User: The target is a PqqD family protein from Rhodobacterales.

Target sequence: MNYRPFSNCVACDYADGIAVLNLQTNIYYSLDPVGATVWAALVPGADIATIVAAVTEEFDVTAEVCKPDIESLLSDMATQNLVETFP

Starting nanobody, numbered sequentially: QVQLQESGGGLVQAGDSLRLSCAASGRIDSKNPMGWFRQAPGKEREFVAASGRLTYITDSVKGRFTISRNNAKNTVYLQMNSLKPEDTAVYYCVAANGPLSNGPITEDEFDYWGQGTQVTVSS

Structure prediction before any mutation:
Amino acid sequence: MNYRPFSNCVACDYADGIAVLNLQTNIYYSLDPVGATVWAALVPGADIATIVAAVTEEFDVTAEVCKPDIESLLSDMATQNLVETFP
Amino acid sequence: QVQLQESGGGLVQAGDSLRLSCAASGRIDSKNPMGWFRQAPGKEREFVAASGRLTYITDSVKGRFTISRNNAKNTVYLQMNSLKPEDTAVYYCVAANGPLSNGPITEDEFDYWGQGTQVTVSS
Repeated sequence: MNYRPFSNCVACDYADGIAVLNLQTNIYYSLDPVGATVWAALVPGADIATIVAAVTEEFDVTAEVCKPDIESLLSDMATQNLVETFP
Repeated sequence: QVQLQESGGGLVQAGDSLRLSCAASGRIDSKNPMGWFRQAPGKEREFVAASGRLTYITDSVKGRFTISRNNAKNTVYLQMNSLKPEDTAVYYCVAANGPLSNGPITEDEFDYWGQGTQVTVSS
């Protein structure tokens, strides 16, 4: 299972991080530093293992601790049409 | 039962800033959204911003309004900068018991509502 940005979304720089605009709803989503790392990892397309590795490399956290939070974040992003899954 | 109490509304001039606060009577999980709707005279309520696992901001206030949250105090804040007359509305604090579902952010997704605080921006 891989993740990538949904086609109706645009990312832009925002003051202290990254914002993602959903062009269908006109809602901006402000990403915290962990969320920004997750987003950067999934831009070229990535599976959960790749995304988790990016987070553990940049932040002092174990995969066991962060993986459930990343999965919940990806699920929320998919629900808000920011990301999509592909084979 | 959770009760929400807004404060910080008032009358200001265009270009001014205001900070709204909303305190909840009980703890709301930090992952669950707390935020704001507003209703201008003669218009429907519209979503403004919410803070949960994601931070949500409507396009019309992006760059001018900032939402923040103090989970230890069960309090959400709306910093409103560069206010315009069209920002005149009753601002309602809102909170949900769970994550927002798919699609547009609608008032039906929020379980708790404050009484509202009036913000009036004169030219």

All structures and binding outcomes discussed here are computed predictions rather than measurements.

How does R53E + Y56R look for binding?

Model: Poor; predicted binding deteriorates. In the starting binder's CDR2, Arg53 forms a salt bridge with the target's Asp76 and lies against Ser72 and Leu73, while Tyr56 rests on the target's Ile27, Tyr29 and Gln80. The variant cannot be placed reliably on the target. Glutamate may repel Asp76, and arginine may suit the largely hydrophobic patch badly, but their effects cannot be separated. The starting design remains the parent.

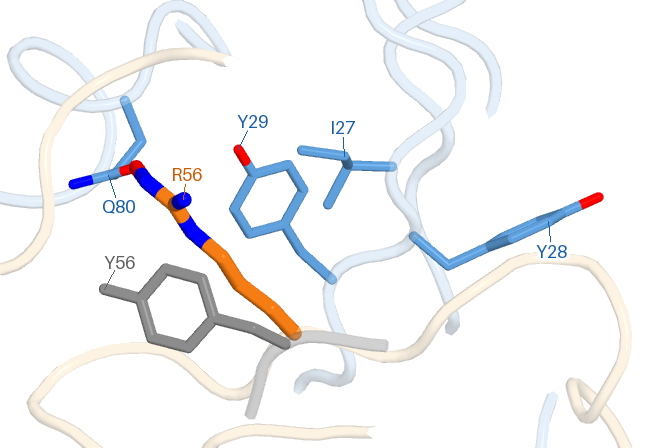
Y56R near Ile27, Tyr29 and Gln80, with the old side chain gray, the new one orange and target residues blue. Dashes in these pictures mark polar contacts in a single prediction; a bond that most other predictions lack is treated as absent in the text.

User: Choose one label for N102I: beneficial, detrimental, or neutral.

Model: Detrimental, by prediction. Asn102, in CDR3, only grazes the target's Thr79, yet isoleucine leaves the binding arrangement uncertain. So light a contact does not explain the result, though a branched, hydrophobic residue might disturb the loop.

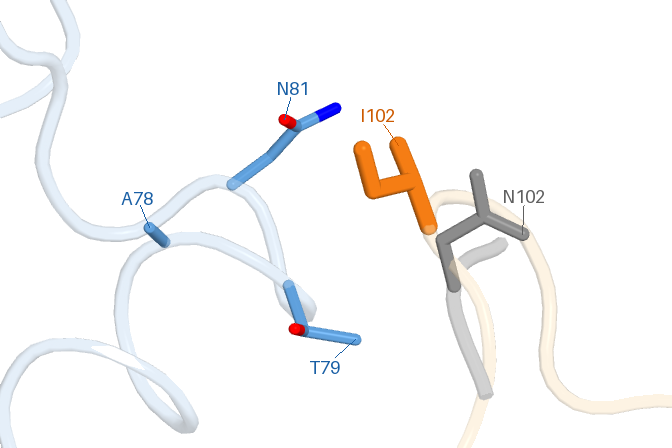
N102I beside the target's Ala78, Thr79 and Asn81.

User: Would L54R help or hurt the interaction with the target?

Model: It is predicted to hurt. Leu54, in CDR2, nestles against the target's Tyr29, Asp76 and Gln80, and with arginine no dependable complex emerges. Despite the nearby aspartate, this spot probably prefers a compact hydrocarbon to a long, charged chain.

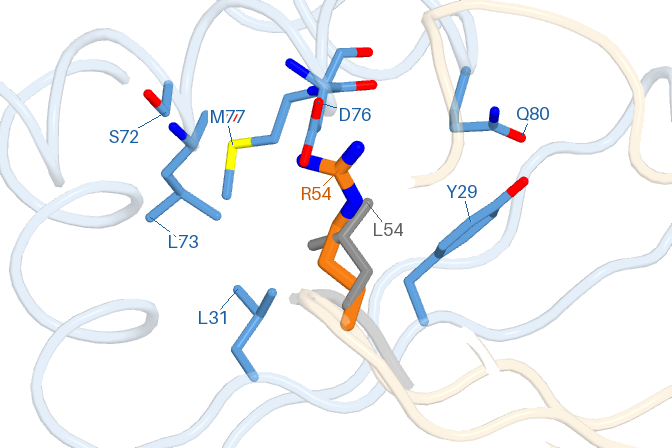
L54R, laid onto the parent's pose, among the target's Tyr29, Leu73, Asp76 and Gln80.

User: Weaker or stronger: the binder with N102E?

Model: Neither; modelled binding is about the same. Glu102 brushes the target's Thr79, as asparagine does, and also Asn81. Elsewhere, the binder's framework Lys62 loses touch with the target's Tyr14. This edge position seems to accept another polar residue without gaining from it, so the parent keeps Asn102.

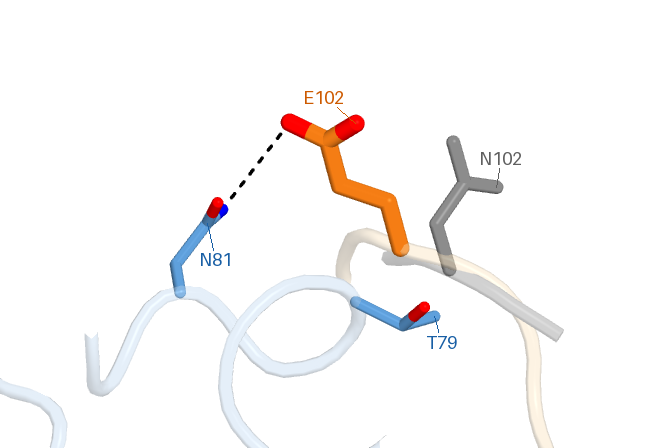
N102E next to the target's Thr79 and Asn81.

User: What consequence does T55V + I57L have for binding?

Model: Binding is expected to weaken. The binder's Thr55 and Ile57 form backbone-to-backbone hydrogen bonds with the target's Ser30 and Tyr28, respectively, pairing CDR2 with a target strand. Thr55 also leans on Ser30. The variant has no trustworthy placement. Leucine favors strand geometry less than isoleucine does, which might matter, but neither edit is tested alone.

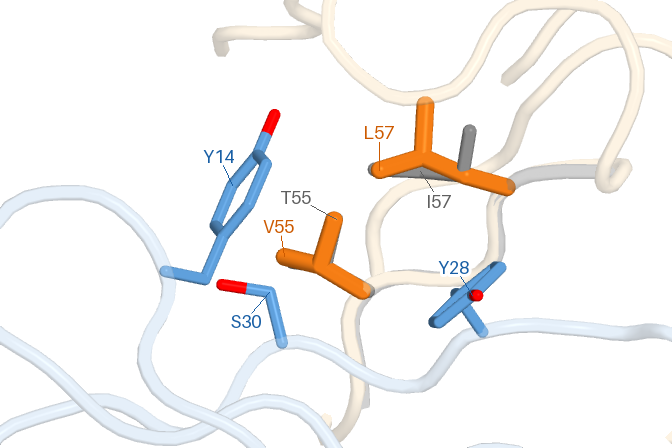
T55V + I57L near the target's Tyr14, Tyr28 and Ser30.

User: How does L54I look for binding?

Model: Poor; computed binding declines. Leucine's fit against the target's Tyr29, Asp76 and Gln80 gives way to an unresolved binding mode. Isoleucine is equally large and hydrophobic but branches closer to the backbone, so shape appears to matter here.

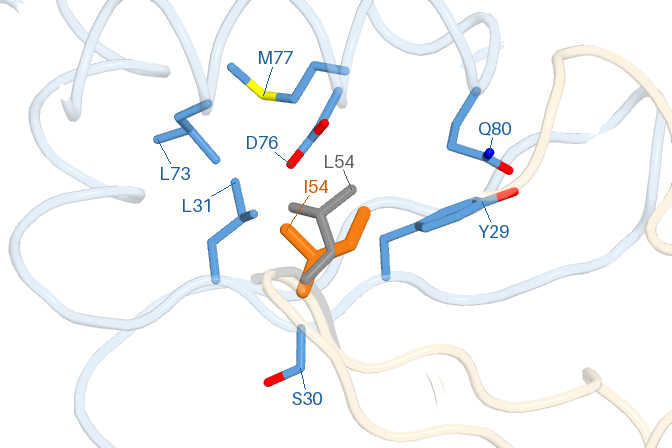
L54I amid the target's Tyr29, Leu73, Asp76 and Gln80.

User: Is L54Y beneficial, detrimental, or neutral?

Model: Detrimental in the predictions. With tyrosine replacing the leucine that contacts the target's Tyr29, Asp76 and Gln80, the binder has no clear position. A rigid ring may be too bulky for this space between the target's strand and helix.

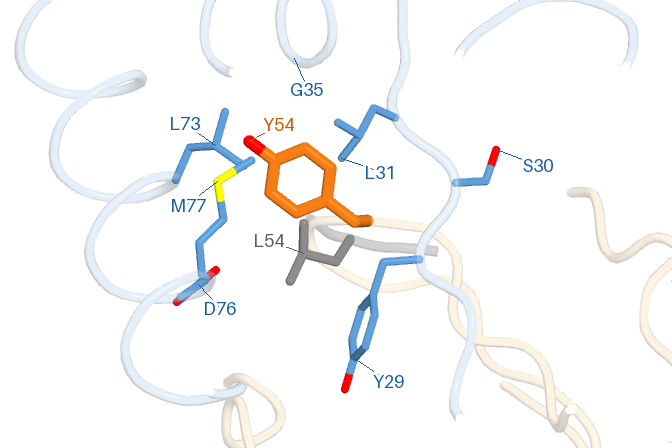
L54Y, superimposed on the parent's pose, near the target's Tyr29, Leu31, Leu73 and Asp76.

User: Would T55F help or hurt?

Model: Hurt, according to the modelling. Thr55 both touches the target's Ser30 and pairs with its backbone, whereas the phenylalanine variant cannot be positioned with any certainty. Trading a small, beta-branched residue for a large ring may upset that pairing.

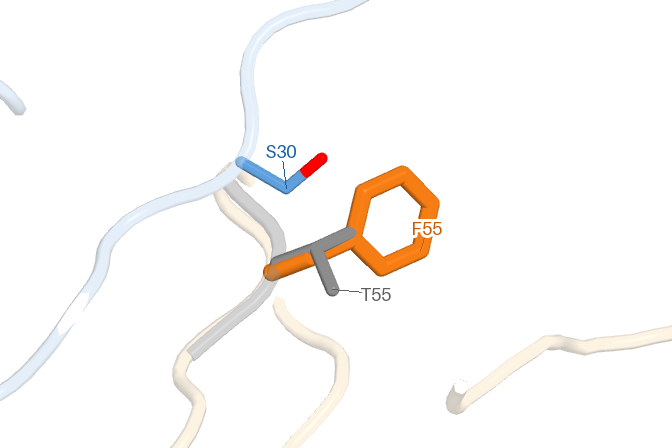
T55F beside the target's Ser30.

User: Is the binder weaker or stronger with S101T + T106L?

Model: Stronger, as predicted. In CDR3, Ser101 has a backbone hydrogen bond to the target's Gln80, while Thr101 only skims Thr79 and Gln80. Binder position 106 makes no lasting target contact with either side chain. Elsewhere, the binder's Leu54 gains contact with the target's Leu73, and its Lys62 leaves the target's Tyr14. The gain may come from a subtle reseating, and neither edit can take sole credit. Both enter the parent.

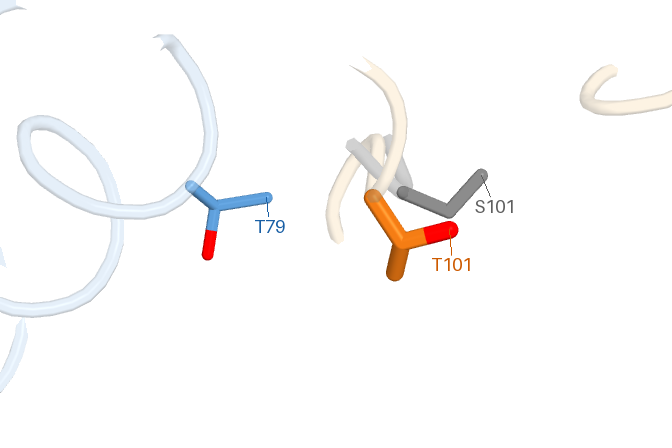
S101T near the target's Thr79.

User: What does Y56M do to binding?

Model: Predicted binding becomes much stronger. The binder's Tyr56 touches the target's Ile27, Tyr29 and Gln80; Met56 keeps Ile27 and Tyr29 but lets go of Gln80. A flexible, nonpolar chain may settle onto that hydrophobic surface better than a rigid ring, suggesting that fit matters more than reach. Met56 is carried forward.

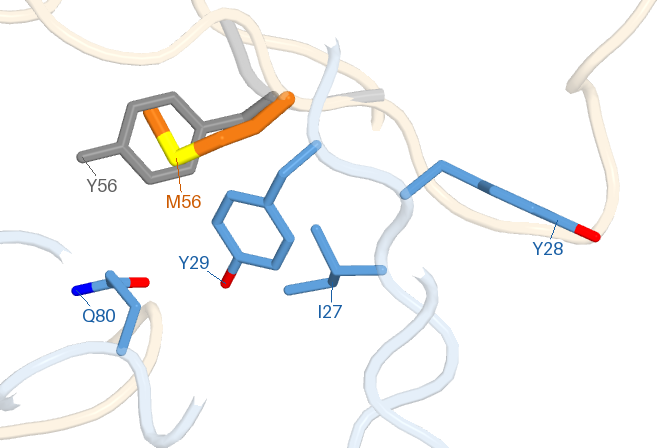
Y56M by the target's Ile27, Tyr29 and Gln80.

User: How does G103P look?

Model: Promising: modelled binding improves. Gly103, in CDR3, has a backbone hydrogen bond to the target's Gln80, whereas Pro103 rests against the target's Thr25. The binder's Asn102 takes over the bond to Gln80, and its Pro104 shifts from the target's Thr25 to Ile27. Proline restricts the backbone and may hold the loop in this useful shape. The parent now includes Pro103.

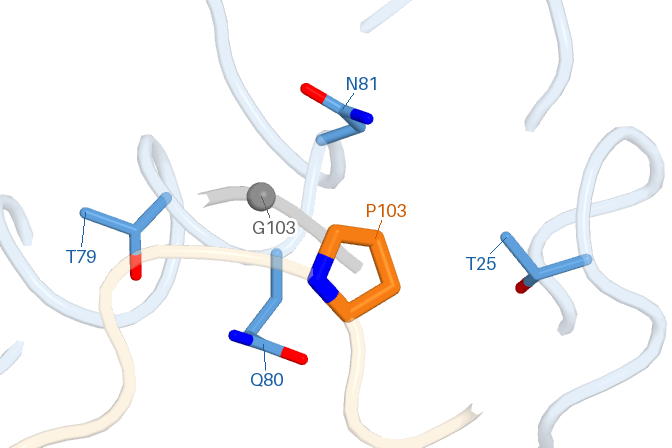
G103P, with the old binder laid onto the new pose, near the target's Thr25, Thr79 and Gln80.

User: Which label fits T58I + L100W: beneficial, detrimental, or neutral?

Model: Detrimental, with a large predicted loss. In CDR2, Ile58 presses on the target's Asn26, which Thr58 hardly reaches. In CDR3, Leu100 lies against the target's Gln80 and hydrogen-bonds to Thr79 through its backbone, but Trp100 only glances off both. The binder's Thr55 also loses its packing against the target's Ser30. Tryptophan's bulk is a plausible cause, though the pair does not isolate it.

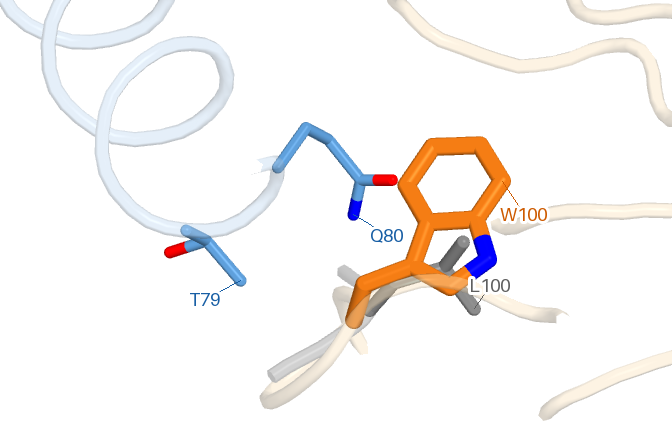
L100W beside the target's Thr79 and Gln80.

User: On the current parent, would N102I help or hurt?

Model: It is expected to hurt. Ile102 keeps the backbone hydrogen bond that Asn102 makes to the target's Gln80, so the contacts offer no explanation. With isoleucine unfavorable in both settings and glutamate tolerated earlier, this position may prefer a polar side chain.

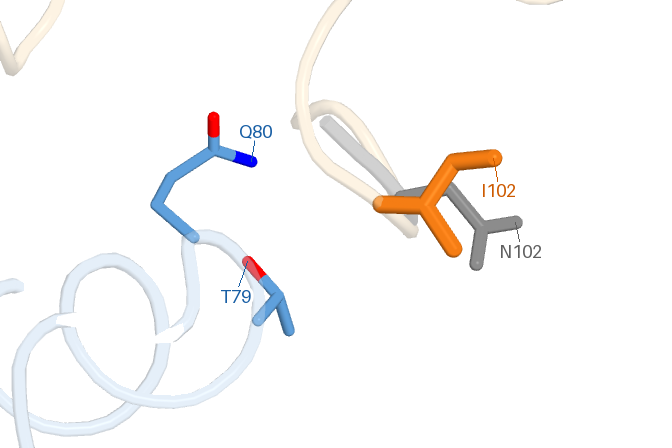
N102I near the target's Thr79 and Gln80.

User: Weaker or stronger with L100V?

Model: Much weaker, by prediction. Val100 gives up leucine's packing on the target's Gln80 and its backbone bond to Thr79, bonding to Gln80 instead. The binder's Asn102 loses its own bond to Gln80, Pro103 picks up the target's Gln80 and Asn81, and Pro104 slips from Ile27 back to Thr25. Leucine's length and shape seem to support the whole CDR3 arrangement.

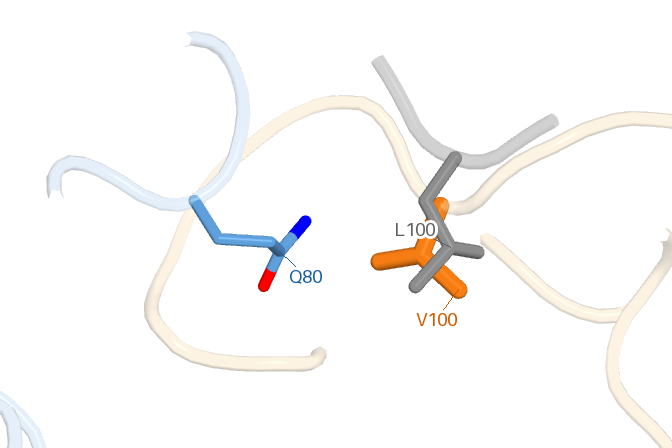
L100V next to the target's Gln80.

User: What consequence does T55I have for binding?

Model: Essentially none is predicted. Like threonine, Ile55 touches the target's Ser30 and pairs with its backbone. The hydroxyl therefore seems dispensable in this parent, and the beta-branching both residues share may suit the strand. Thr55 stays.

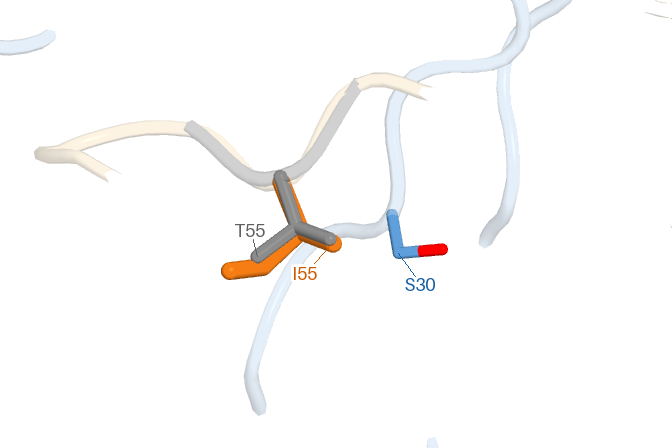
T55I against the target's Ser30.

User: How does L54D look for binding?

Model: Very poor; computed binding falls sharply. The parent's Leu54 sits against the target's Tyr29, Leu73 and Asp76, and the aspartate variant has no credible binding arrangement. It probably sacrifices hydrophobic packing while bringing a negative charge close to Asp76. The parent is unchanged.

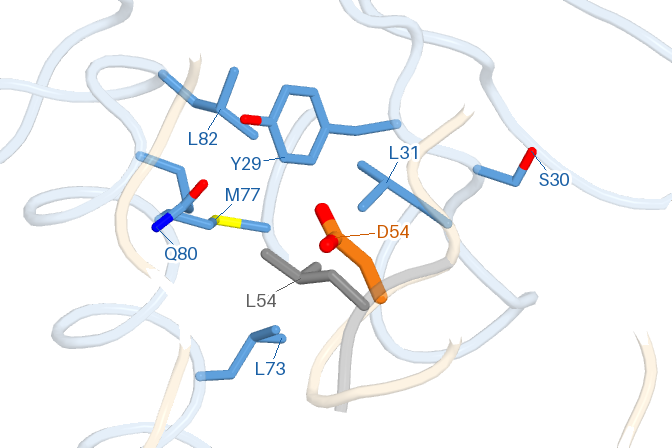
L54D, overlaid on the parent's pose, among the target's Tyr29, Leu31, Leu73 and Gln80.

User: Which design is best overall, and what does this target want from a binder?

Model: The best carries Y56M + S101T + G103P + T106L. It is predicted to bind far better than the starting design, with a confidently modelled interface.

Final sequence: QVQLQESGGGLVQAGDSLRLSCAASGRIDSKNPMGWFRQAPGKEREFVAASGRLTMITDSVKGRFTISRNNAKNTVYLQMNSLKPEDTAVYYCVAANGPLTNPPILEDEFDYWGQGTQVTVSS

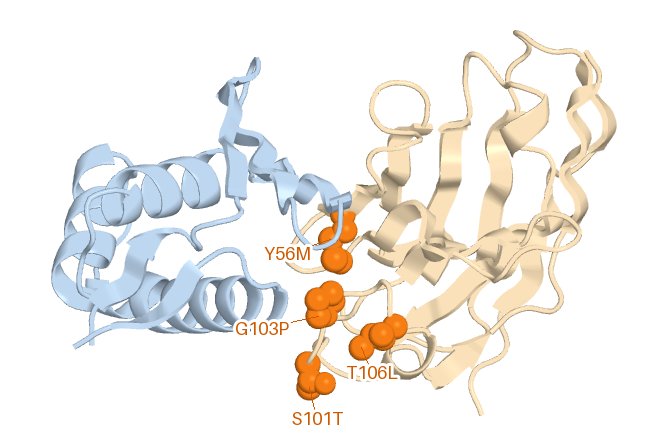
The final complex, with the target pale blue, the binder pale orange and side chains that differ from the start as orange spheres.

The predictions favor a CDR2 that pairs along the target's strand, with the binder's Thr55, Ile57 and Asp59 bonding backbone to backbone with Ser30, Tyr28 and Asn26. Position 55 accepts threonine or isoleucine. The binder's Arg53 supplies a positive charge for the target's Asp76, Leu54 fits against Tyr29 and Leu73, and flexible, nonpolar Met56 covers Ile27 and Tyr29. From the framework, Phe47 and Lys62 meet the target's Ile27 and Tyr28.

In CDR3, the predictions favor leucine at 100 against the target's Thr79 and Gln80, a polar residue at 102, and proline at 103, with Pro103, Pro104 and Ile105 covering the target's Thr25 and Ile27.

They argue against replacing the binder's Leu54, even with isoleucine, and against phenylalanine at 55, valine at 100 and isoleucine at 102. R53E + Y56R, T55V + I57L and T58I + L100W are also disfavored, though only as pairs.